Sequential mutation of a nanobody against a fungal cytochrome c oxidase copper chaperone

The target was the cytochrome c oxidase copper chaperone from Cunninghamellaceae, and the binder was a 126-residue nanobody.

Target sequence: MTDSVKTTSTHSGELPIGKDGKPLKPCCACPETKKVRDQCIFDKGEEHCQGLIDAHLKCMRDLGFKI

Starting nanobody, the first parent sequence, numbered sequentially like the target: QVQLVESGGGLVQAGDSLRLSCAASGRTSGTKSMAWFRQAPGKEREFVAAINLEGGSTYYADSVRGRFTISKDNAKNTVNLRMNSLKSEDTAIYYCAAARVSKVRYLVLDDFVPYWGQGTQVTVSS

Here is the predicted structure of the unmutated complex.
């Protein structure tokens, strides 16, 4: 159940399935890489954060997200 | 802070067209892309379309490609979604989104999106 309008959403298409049998949510997967990516983008802008963006994308891809 | 206000929703019949608008206000200089998402009753919110605000490149979900067009008006700080050939499956609350990243493909997952509008209802009846 999606209960947060501010931070939680599900993209259409197929989401990878977590250990509990439920789809993983993009907002909440890979929280450590998400945190440092978001801090960097906020502080320095996207252009200075590619390494952290790539690390988060790798974590998401390793979980099965199609990005 | 970026505030997003959607408009243009309403009740239409299948086959009709609608144009949604999203006005961005506040401190918008760090915003590099905007997108539309939608959420149908009982479903998860899904990506619809995104646009790079500088270069104008676009990306669309497969379910709307060829029917919907996202465009920008930089002079008014607005992004529009023209929806043609509407189907009952397009019924949803449509949310405007803004992000600080320029690669619009990143917006297919909402985890890159820090700013959201309140949504506008689109209902397509047969």
């Amino acid at each position: 159940m999606t209960d947060s309008v501010k931070t939680t959403s599900t993209h259409s298409g197929e989401l990878p399935i977590g250990k509990d049998g439920k789809p993983l949510k993009p907002c909440c997967a890979c929280p450590e890489t998400k945190k440092v990516r978001d801090q960097c983008i906020f502080d320095k802008g996207e252009e200075h954060c590619q390494g952290l963006i790539d690390a988060h994308l790798k974590c998401m891809r390793d979980l099965g997200f199609k990005i | 802070q970026v505030q997003l206000v959607e408009s243009g929703g309403g009740l239409v019949q299948a086959g009709d067209s609608l144009r949604l608008s999203c006005a961005a206000s506040g401190r918008t200089s760090g915003t590099k892309s905007m997108a539309w998402f939608r959420q149908a009753p009982g479903k998860e919110r899904e990506f619809v379309a995104a646009i790079n605000l500088e270069g104008g490149s676009t990306y669309y979900a497969d379910s709307v490609r060829g029917r919907f067009t996202i465009s920008k008006d930089n002079a008014k700080n607005t992004v529009n979604l023209r929806m043609n050939s509407l189907k009952s499956e397009d019924t949803a609350i449509y949310y405007c989104a803004a992000a600080r990243v320029s690669k619009v493909r990143y917006l297919v997952l909402d985890d890159f999106v820090p700013y959201w509008g309140q949504g506008t209802q689109v209902t397509v009846s047969s």

All structures and outcomes below were computed, not measured, so every statement about binding is a prediction.

Design 1. With K32Y/L109F/D111E in place, the parent sequence was predicted to remain the better binder of the target, and it was retained. In the parent sequence, Lys32 in CDR1 formed a salt bridge with target Glu47. In CDR3, Leu109 packed against Pro26, Phe65 and Ile67, while Asp111 paired with Arg37 and hydrogen-bonded to His56. None of the three new side chains was placed confidently. One likely cost was the Lys32 charge, which Tyr lacks, although the mutations were not separated.

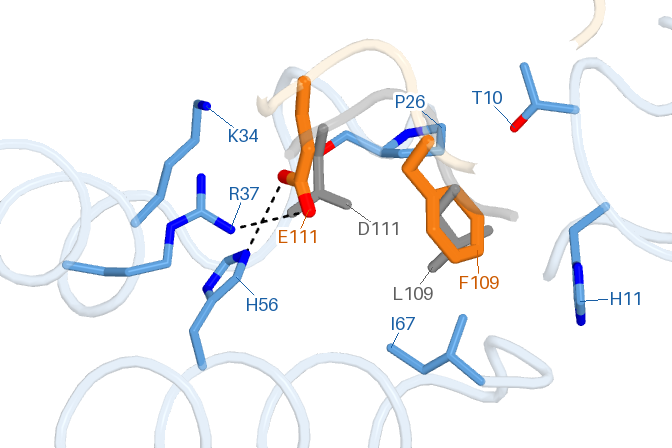
Close-up of D111E and L109F, with the old side chains in gray, the new ones in orange and target residues, including Pro26, Arg37, His56 and Ile67, in blue. Throughout, dashed lines are the polar contacts of just the one model drawn; only those that persist from model to model count as bonds in the text.

Design 2. The mutations R100W/S102V/K103R, all in CDR3, were flagged as probably indistinguishable from the parent sequence in binding, which stayed unchanged. Arg100 had packed on target Ile41; Trp100 covered Ile41 and Phe42. Val102 kept the backbone hydrogen bond to Glu46 but lost the one made by the Ser side chain. Arg103 gained a salt bridge with Glu46 and a hydrogen bond to Gln50, where Lys103 had made only slight contact. The pose shifted, and Phe112 no longer packed on Ile53. Gains and losses may simply have offset one another.

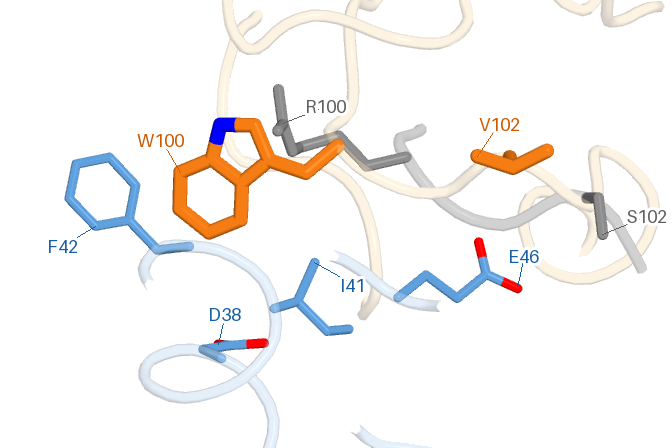
Close-up of R100W and S102V near target residues Asp38, Ile41, Phe42 and Glu46.

Design 3. Once S102V/K103R was made, the interaction with the target was predicted to be undermined, and the parent sequence was kept. Ser102 had bonded to target Glu46 through both its backbone and its side chain, and Lys103 had touched Glu46 only lightly. The model gave no reliable position for either replacement. Val cannot make a side-chain hydrogen bond, which may have contributed. The contacts do not explain why this pair fared worse than the same two mutations in design 2.

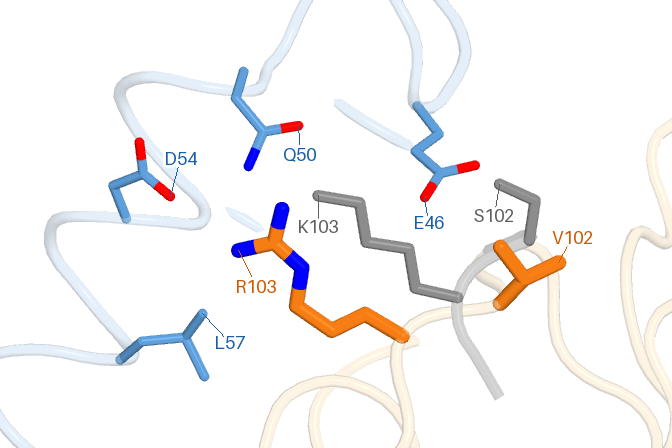
Close-up of K103R and S102V, with the variant laid onto the earlier design's pose, near target residues Glu46, Gln50, Asp54 and Leu57.

Design 4. The K32G/K103S/Y106F variant was predicted to be a weaker binder than the parent sequence, which was retained. Lys32 had bridged to target Glu47, Lys103 lay close to Glu46, and Tyr106 in CDR3 hydrogen-bonded to Gln50 while packing on Ile53 and Leu57. The new side chains could not be placed with confidence. Two positive charges near acidic target residues were removed, as was the Tyr hydroxyl; any of these losses could plausibly have mattered.

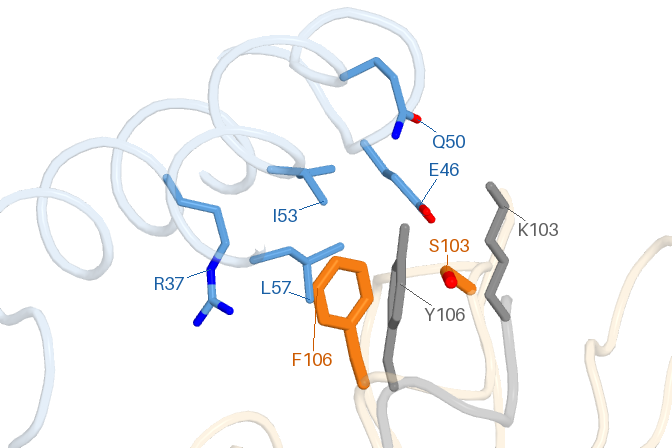
Close-up of Y106F and K103S near target residues Arg37, Glu46, Gln50, Ile53 and Leu57.

Design 5. Introduced into the parent sequence, S102L/F112L was predicted to produce a loss in binding to the target, and neither mutation was carried forward. Phe112, in CDR3, had packed on target Arg37, Ile53 and Leu57, and Ser102 had hydrogen-bonded to Glu46. The modelled positions of both Leu residues were uncertain. Leu is smaller than Phe and not aromatic, so it probably filled this contact less well, though S102L may have contributed.

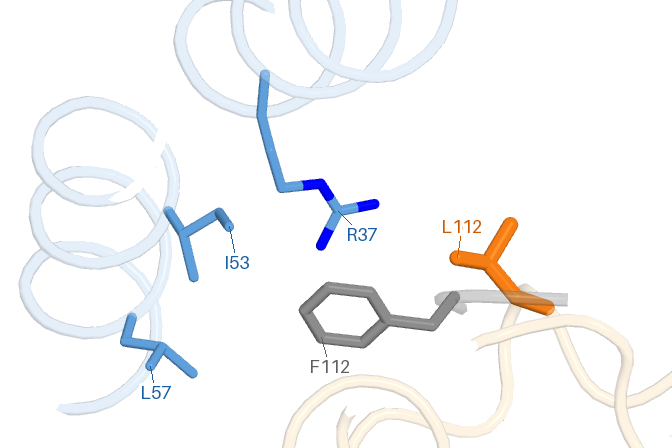
Close-up of F112L near target residues Arg37, Ile53 and Leu57.

Design 6. The mutations R100V/S102H were expected to weaken binding, and the parent sequence stood. Arg100 had lain against target Ile41, and Ser102 had held Glu46 through backbone and side-chain hydrogen bonds. No trustworthy placement emerged for Val100 or His102. Val is much shorter than Arg and probably covered less of the target surface; what His102 contributed remains unresolved.

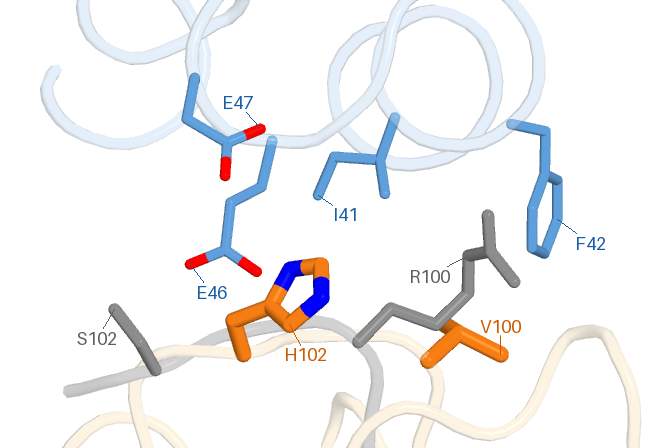
Close-up of R100V and S102H near target residues Ile41, Phe42, Glu46 and Glu47.

Design 7. With R100G/Y106I/V108R introduced, the parent sequence was predicted to be the better binder of the target and was kept. Besides the Arg100 contact with target Ile41, the mutations affected Tyr106, which bonded to Gln50 and packed on Ile53 and Leu57, and Val108, which packed on His11. The replacements had no dependable modelled positions. Ile has no polar group with which to replace the Tyr106 hydrogen bond, one probable cost among three changes.

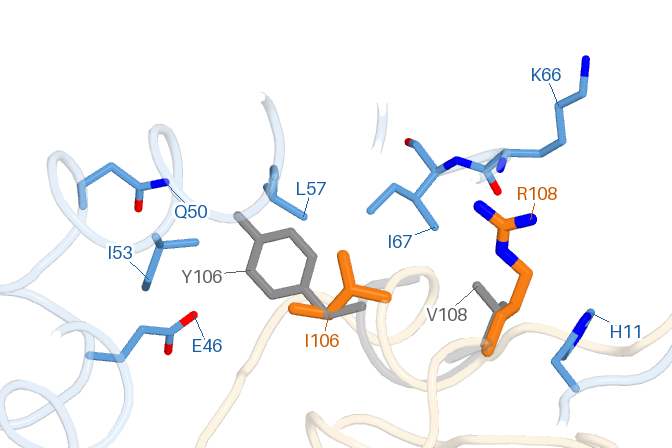
Close-up of Y106I and V108R, with the variant laid onto the earlier design's pose, near target residues including His11, Gln50, Ile53 and Leu57.

Design 8. The mutations G30R/R100W were flagged as probably tighter than the parent sequence, and the variant became the new parent. Gly30, in CDR1, had made no lasting contact; the Arg30 side chain hydrogen-bonded to the backbone of target Phe42 and packed on that residue. Trp100 extended the former Arg100 contact from Ile41 to Phe42. The large aromatic side chain probably suited this nonpolar pair, but the separate contributions of the two mutations are unknown.

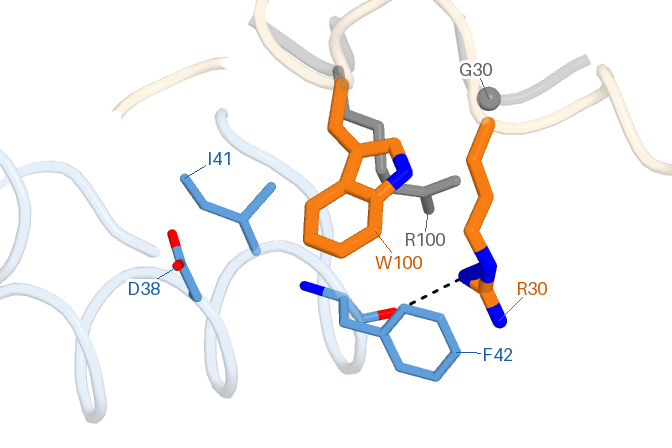
Close-up of R100W and G30R near target residues Asp38, Ile41 and Phe42.

Design 9. Once S102V/K103R was made in the new parent sequence, the interaction with the target was predicted to be severely undermined, and the mutations were dropped. Ser102 still bonded to target Glu46 through backbone and side chain, and Lys103 grazed Glu46 and Gln50. Neither new residue was confidently positioned. The lost Ser side-chain bond may again have contributed, but the contacts do not account for so large a drop. Trp100 was already present, so it alone does not make this pair tolerable.

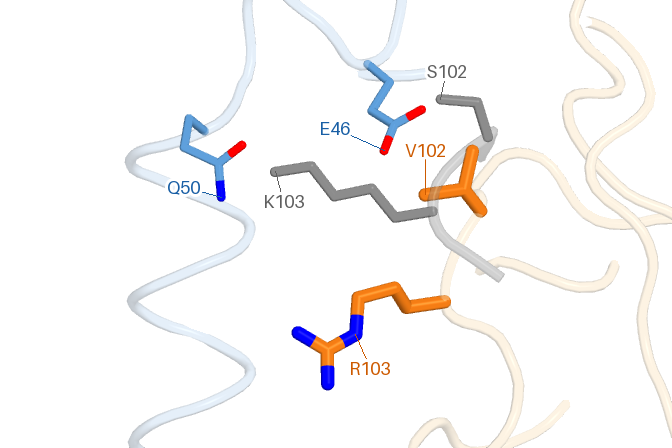
Close-up of K103R and S102V, with the variant laid onto the earlier design's pose, near target residues Glu46 and Gln50.

Design 10. The K103R/P114Q variant was predicted to be a stronger binder than the parent sequence and replaced it. Arg103 touched target Glu46 and Gln50 as lightly as Lys103 had. At the end of CDR3, Pro114 had made no steady contact, whereas Gln114 hydrogen-bonded to Asp38. Elsewhere, binder Glu44 gained packing on Ser12 and Leu109 on Phe65, while Asp111 lost packing on Lys34. The polar Gln side chain probably suited Asp38, though the two mutations were not tested apart.

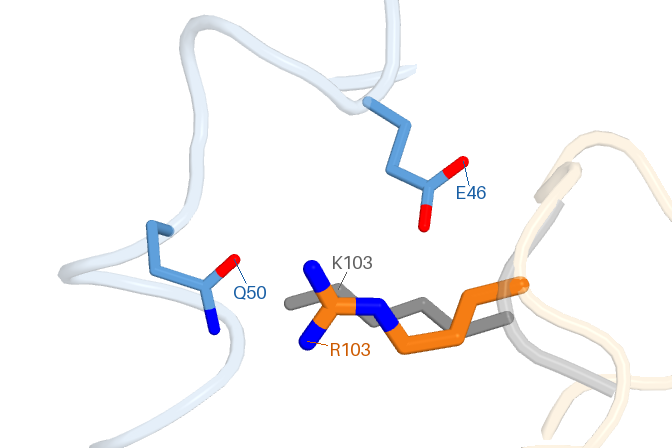
Close-up of K103R near target residues Glu46 and Gln50.

Design 11. Introduced into the parent sequence, V101L/Y106R was predicted to produce a large loss in binding to the target, and the parent was retained. Leu101 packed on target Glu46 just as Val101 had. Arg106 formed a salt bridge with Glu46 but gave up the Tyr106 hydrogen bond to Gln50 and packing on Ile53. Phe112 also lost its contacts with Ile53 and Leu57. The new charge pair probably did not repay the lost aromatic packing.

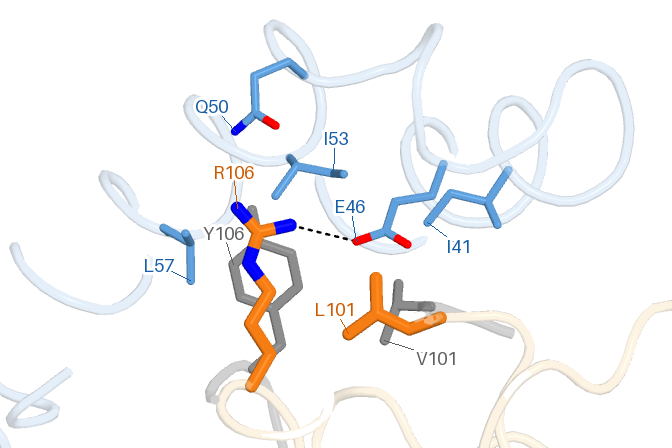
Close-up of Y106R and V101L near target residues Ile41, Glu46, Gln50, Ile53 and Leu57.

Design 12. The mutations V101G/F112L were expected to weaken binding greatly, and neither was kept. Val101 had packed on target Glu46, and Phe112 on Arg37, Ile53 and Leu57. The model left both replacements without a firm position. Gly has no side chain to pack, and Leu offers less surface than Phe, so reduced packing is a reasonable explanation, without showing which mutation cost more.

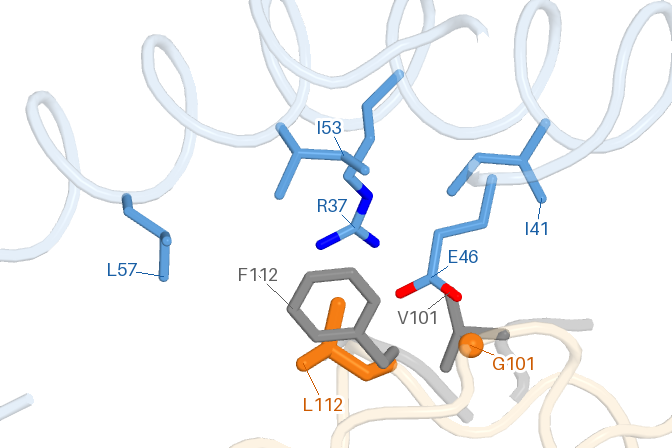
Close-up of F112L and V101G near target residues Arg37, Ile41, Glu46, Ile53 and Leu57.

Design 13. With Y106F/L109N/D111P introduced, the parent sequence was predicted to be by far the better binder of the target and was retained. Tyr106 had bonded to target Gln50, and Leu109 had packed on Pro26, Phe65 and Ile67. Asp111 had engaged Arg37 through its backbone and a salt bridge, and had also hydrogen-bonded to His56. No new side chain was located reliably. Pro lacks a polar side chain with which to replace the bond to His56, a likely part of the loss.

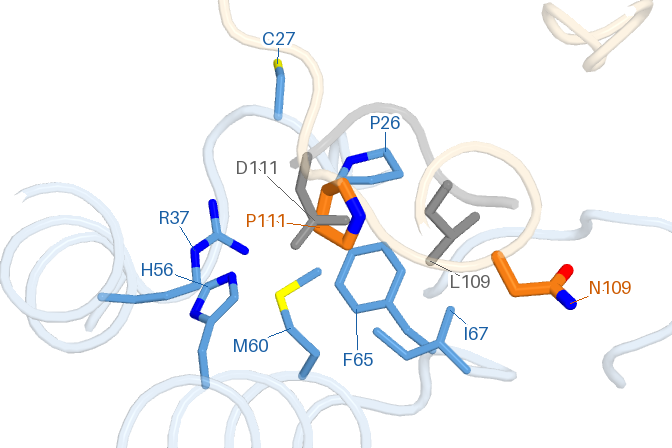
Close-up of D111P and L109N near target residues including Pro26, Arg37, His56 and Ile67.

Design 14. The mutations S102V/D110E/D111T were flagged as probably tighter than the parent sequence, and all three were carried forward. Val102 kept its backbone bond to target Glu46, and Glu110, like Asp110, made only marginal contact. Thr111 lost the salt bridge with Arg37 but kept the backbone bond to Arg37, the bond to His56 and packing on Met60. As the pose shifted, Arg103 gained a salt bridge with Glu46 and a hydrogen bond to Gln50, while Leu109 left Pro26 and Phe65. The Arg103 charge pair may have compensated for the one lost at Arg37.

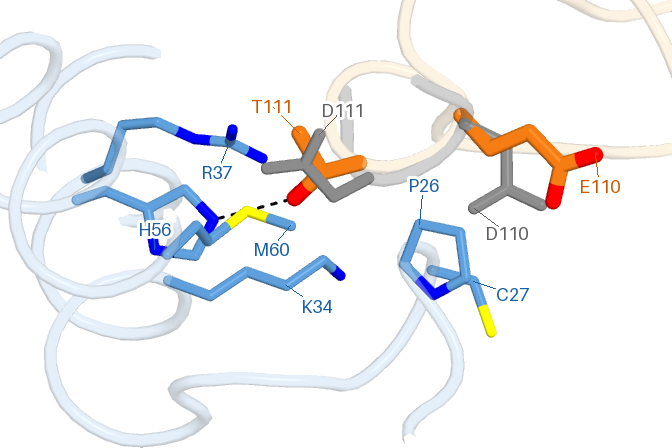
Close-up of D111T and D110E near target residues including Pro26, Arg37, His56 and Met60.

Design 15. Once W100L/R105E/E110D was made, the interaction with the target was predicted to be severely undermined, and the parent sequence stood. Leu100 still packed on target Ile41 and Phe42 but lost Asp38. Arg105 had packed on Asp3, and Glu105 made no steady contact. Asp110 remained peripheral, and Thr111 gained a side-chain hydrogen bond to the Pro26 backbone. Replacing a positive charge with a negative one near Asp3 was probably unfavorable, as was the smaller side chain at position 100.

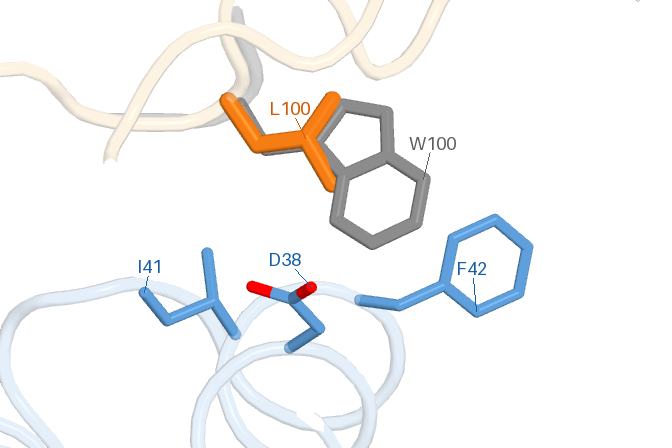
Close-up of W100L near target residues Asp38, Ile41 and Phe42.

Design 16. The Y59K/L109Q variant was predicted to be no different from the parent sequence in binding, and the parent was left unchanged. Position 59, in CDR2, made no steady contact with either residue. Gln109 lost packing on target Val5 but kept Ile67, and after a shift in pose binder Glu110 packed on Pro26. The retained Ile67 contact may explain why a polar side chain was tolerated at position 109.

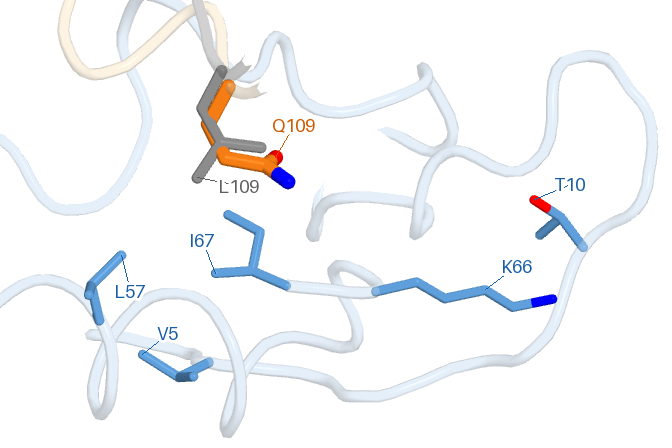
Close-up of L109Q near target residues Val5, Thr10, Leu57, Lys66 and Ile67.

Design 17. Introduced into the parent sequence, Y59K/R105L was predicted to produce a large loss in binding to the target, and it was not adopted. Lys59 again made no steady contact. Leu105 lost the Arg105 packing on target Asp3, and the pose shifted: Arg103 lost its backbone bond to and packing on Glu46, and Tyr106 also left Glu46. Because Y59K was tolerated in design 16, suspicion falls on R105L, which removed a positive charge near Asp3.

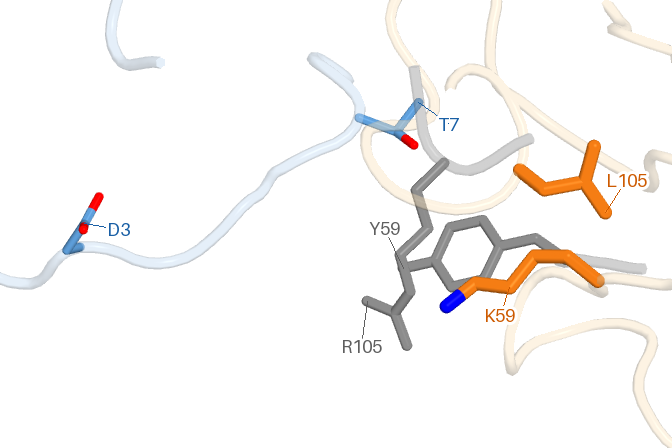
Close-up of R105L and Y59K near target residues Asp3 and Thr7.

Design 18. The mutations V101A/V102P/L109I were expected to weaken binding greatly, and the parent sequence was retained. Ala101 only brushed target Ile41 and Glu46, where Val101 had packed on Glu46. Pro102 packed on Glu46 but lost the backbone hydrogen bond. Ile109 kept Ile67 and lost Val5, much as Gln109 had done in design 16. The missing backbone bond was therefore a more likely source of the loss than position 109, although Ala101 may have contributed.

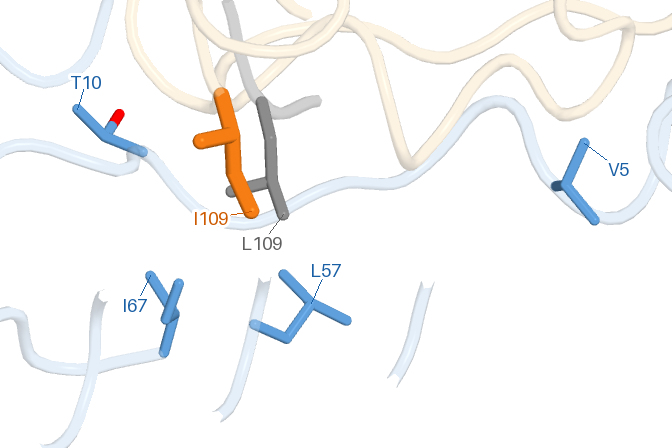
Close-up of L109I near target residues Val5, Thr10, Leu57 and Ile67.

Design 19. With F112Y/Q114K introduced, the parent sequence was predicted to be by far the better binder of the target and was kept. Phe112 had packed on target Arg37, Ile53 and Leu57, and Gln114 had hydrogen-bonded to Asp38. Neither Tyr112 nor Lys114 received a confident placement. The added Tyr hydroxyl may have been unwelcome beside Ile53 and Leu57, but the effect of Lys114 cannot be separated from it.

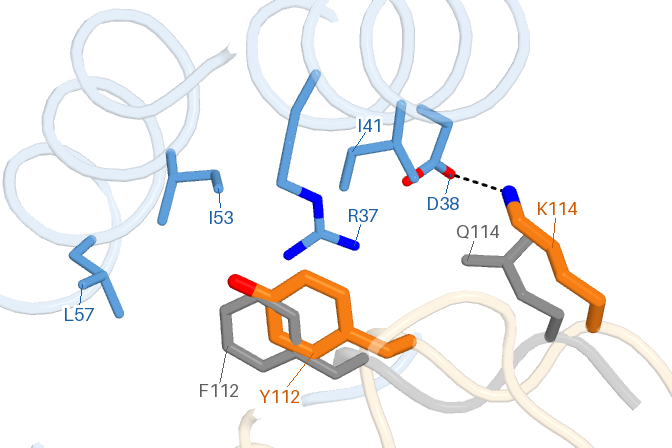
Close-up of F112Y and Q114K near target residues Arg37, Asp38, Ile41, Ile53 and Leu57.

The best sequence overall was design 14, predicted to bind far better than the starting nanobody. It carried G30R/R100W/S102V/K103R/D110E/D111T/P114Q.

Final nanobody sequence: QVQLVESGGGLVQAGDSLRLSCAASGRTSRTKSMAWFRQAPGKEREFVAAINLEGGSTYYADSVRGRFTISKDNAKNTVNLRMNSLKSEDTAIYYCAAAWVVRVRYLVLETFVQYWGQGTQVTVSS

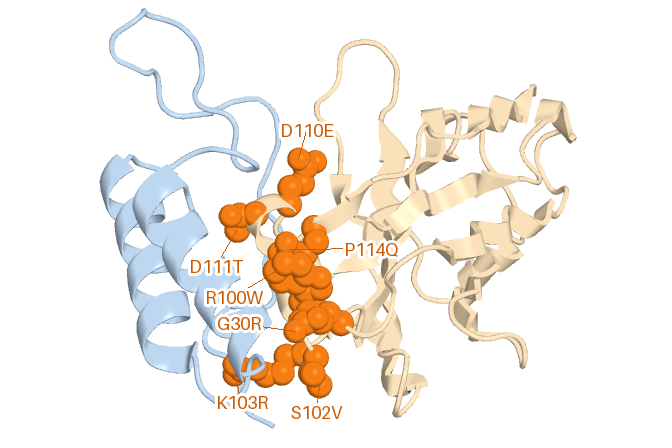
The whole final complex, with the target in pale blue, the binder in pale orange and the side chains that differ from the start shown as orange spheres.

Taken together, the predictions favor a CDR3-centered interface supported by CDR1. Position 100 favored a large aromatic: Trp covered target Asp38, Ile41 and Phe42, and designs with Val, Gly or Leu there fared worse. Arg30 added a second hold on Phe42. Tyr106 and Phe112 appeared to be the aromatic core, facing Gln50, Ile53 and Leu57; every design that replaced either one lost ground, always alongside other mutations. Even the conservative changes Y106F and F112Y are therefore best avoided.

Charge and polarity mattered around this core. Arg103 suited Glu46 and Gln50, but its benefit depended on the accompanying mutations. Arg105 is best kept near Asp3, since Glu and Leu both accompanied large losses. At position 102 the backbone bond to Glu46 seemed more important than the side chain: Val succeeded only in some combinations, and Pro lost the bond. At position 111, a small polar Thr that kept the bond to His56 was favored, and Pro is best avoided. Gln114 suited Asp38. Val101 is best left alone, because designs with Leu, Gly or Ala there all fell well short. Position 109 was more forgiving, accepting Gln provided that Ile67 remained covered. Lys32 is also worth keeping, as both designs that replaced it were weaker, although its salt bridge with Glu47 was absent from the final interface. Since most mutations were tested in groups, these preferences remain provisional.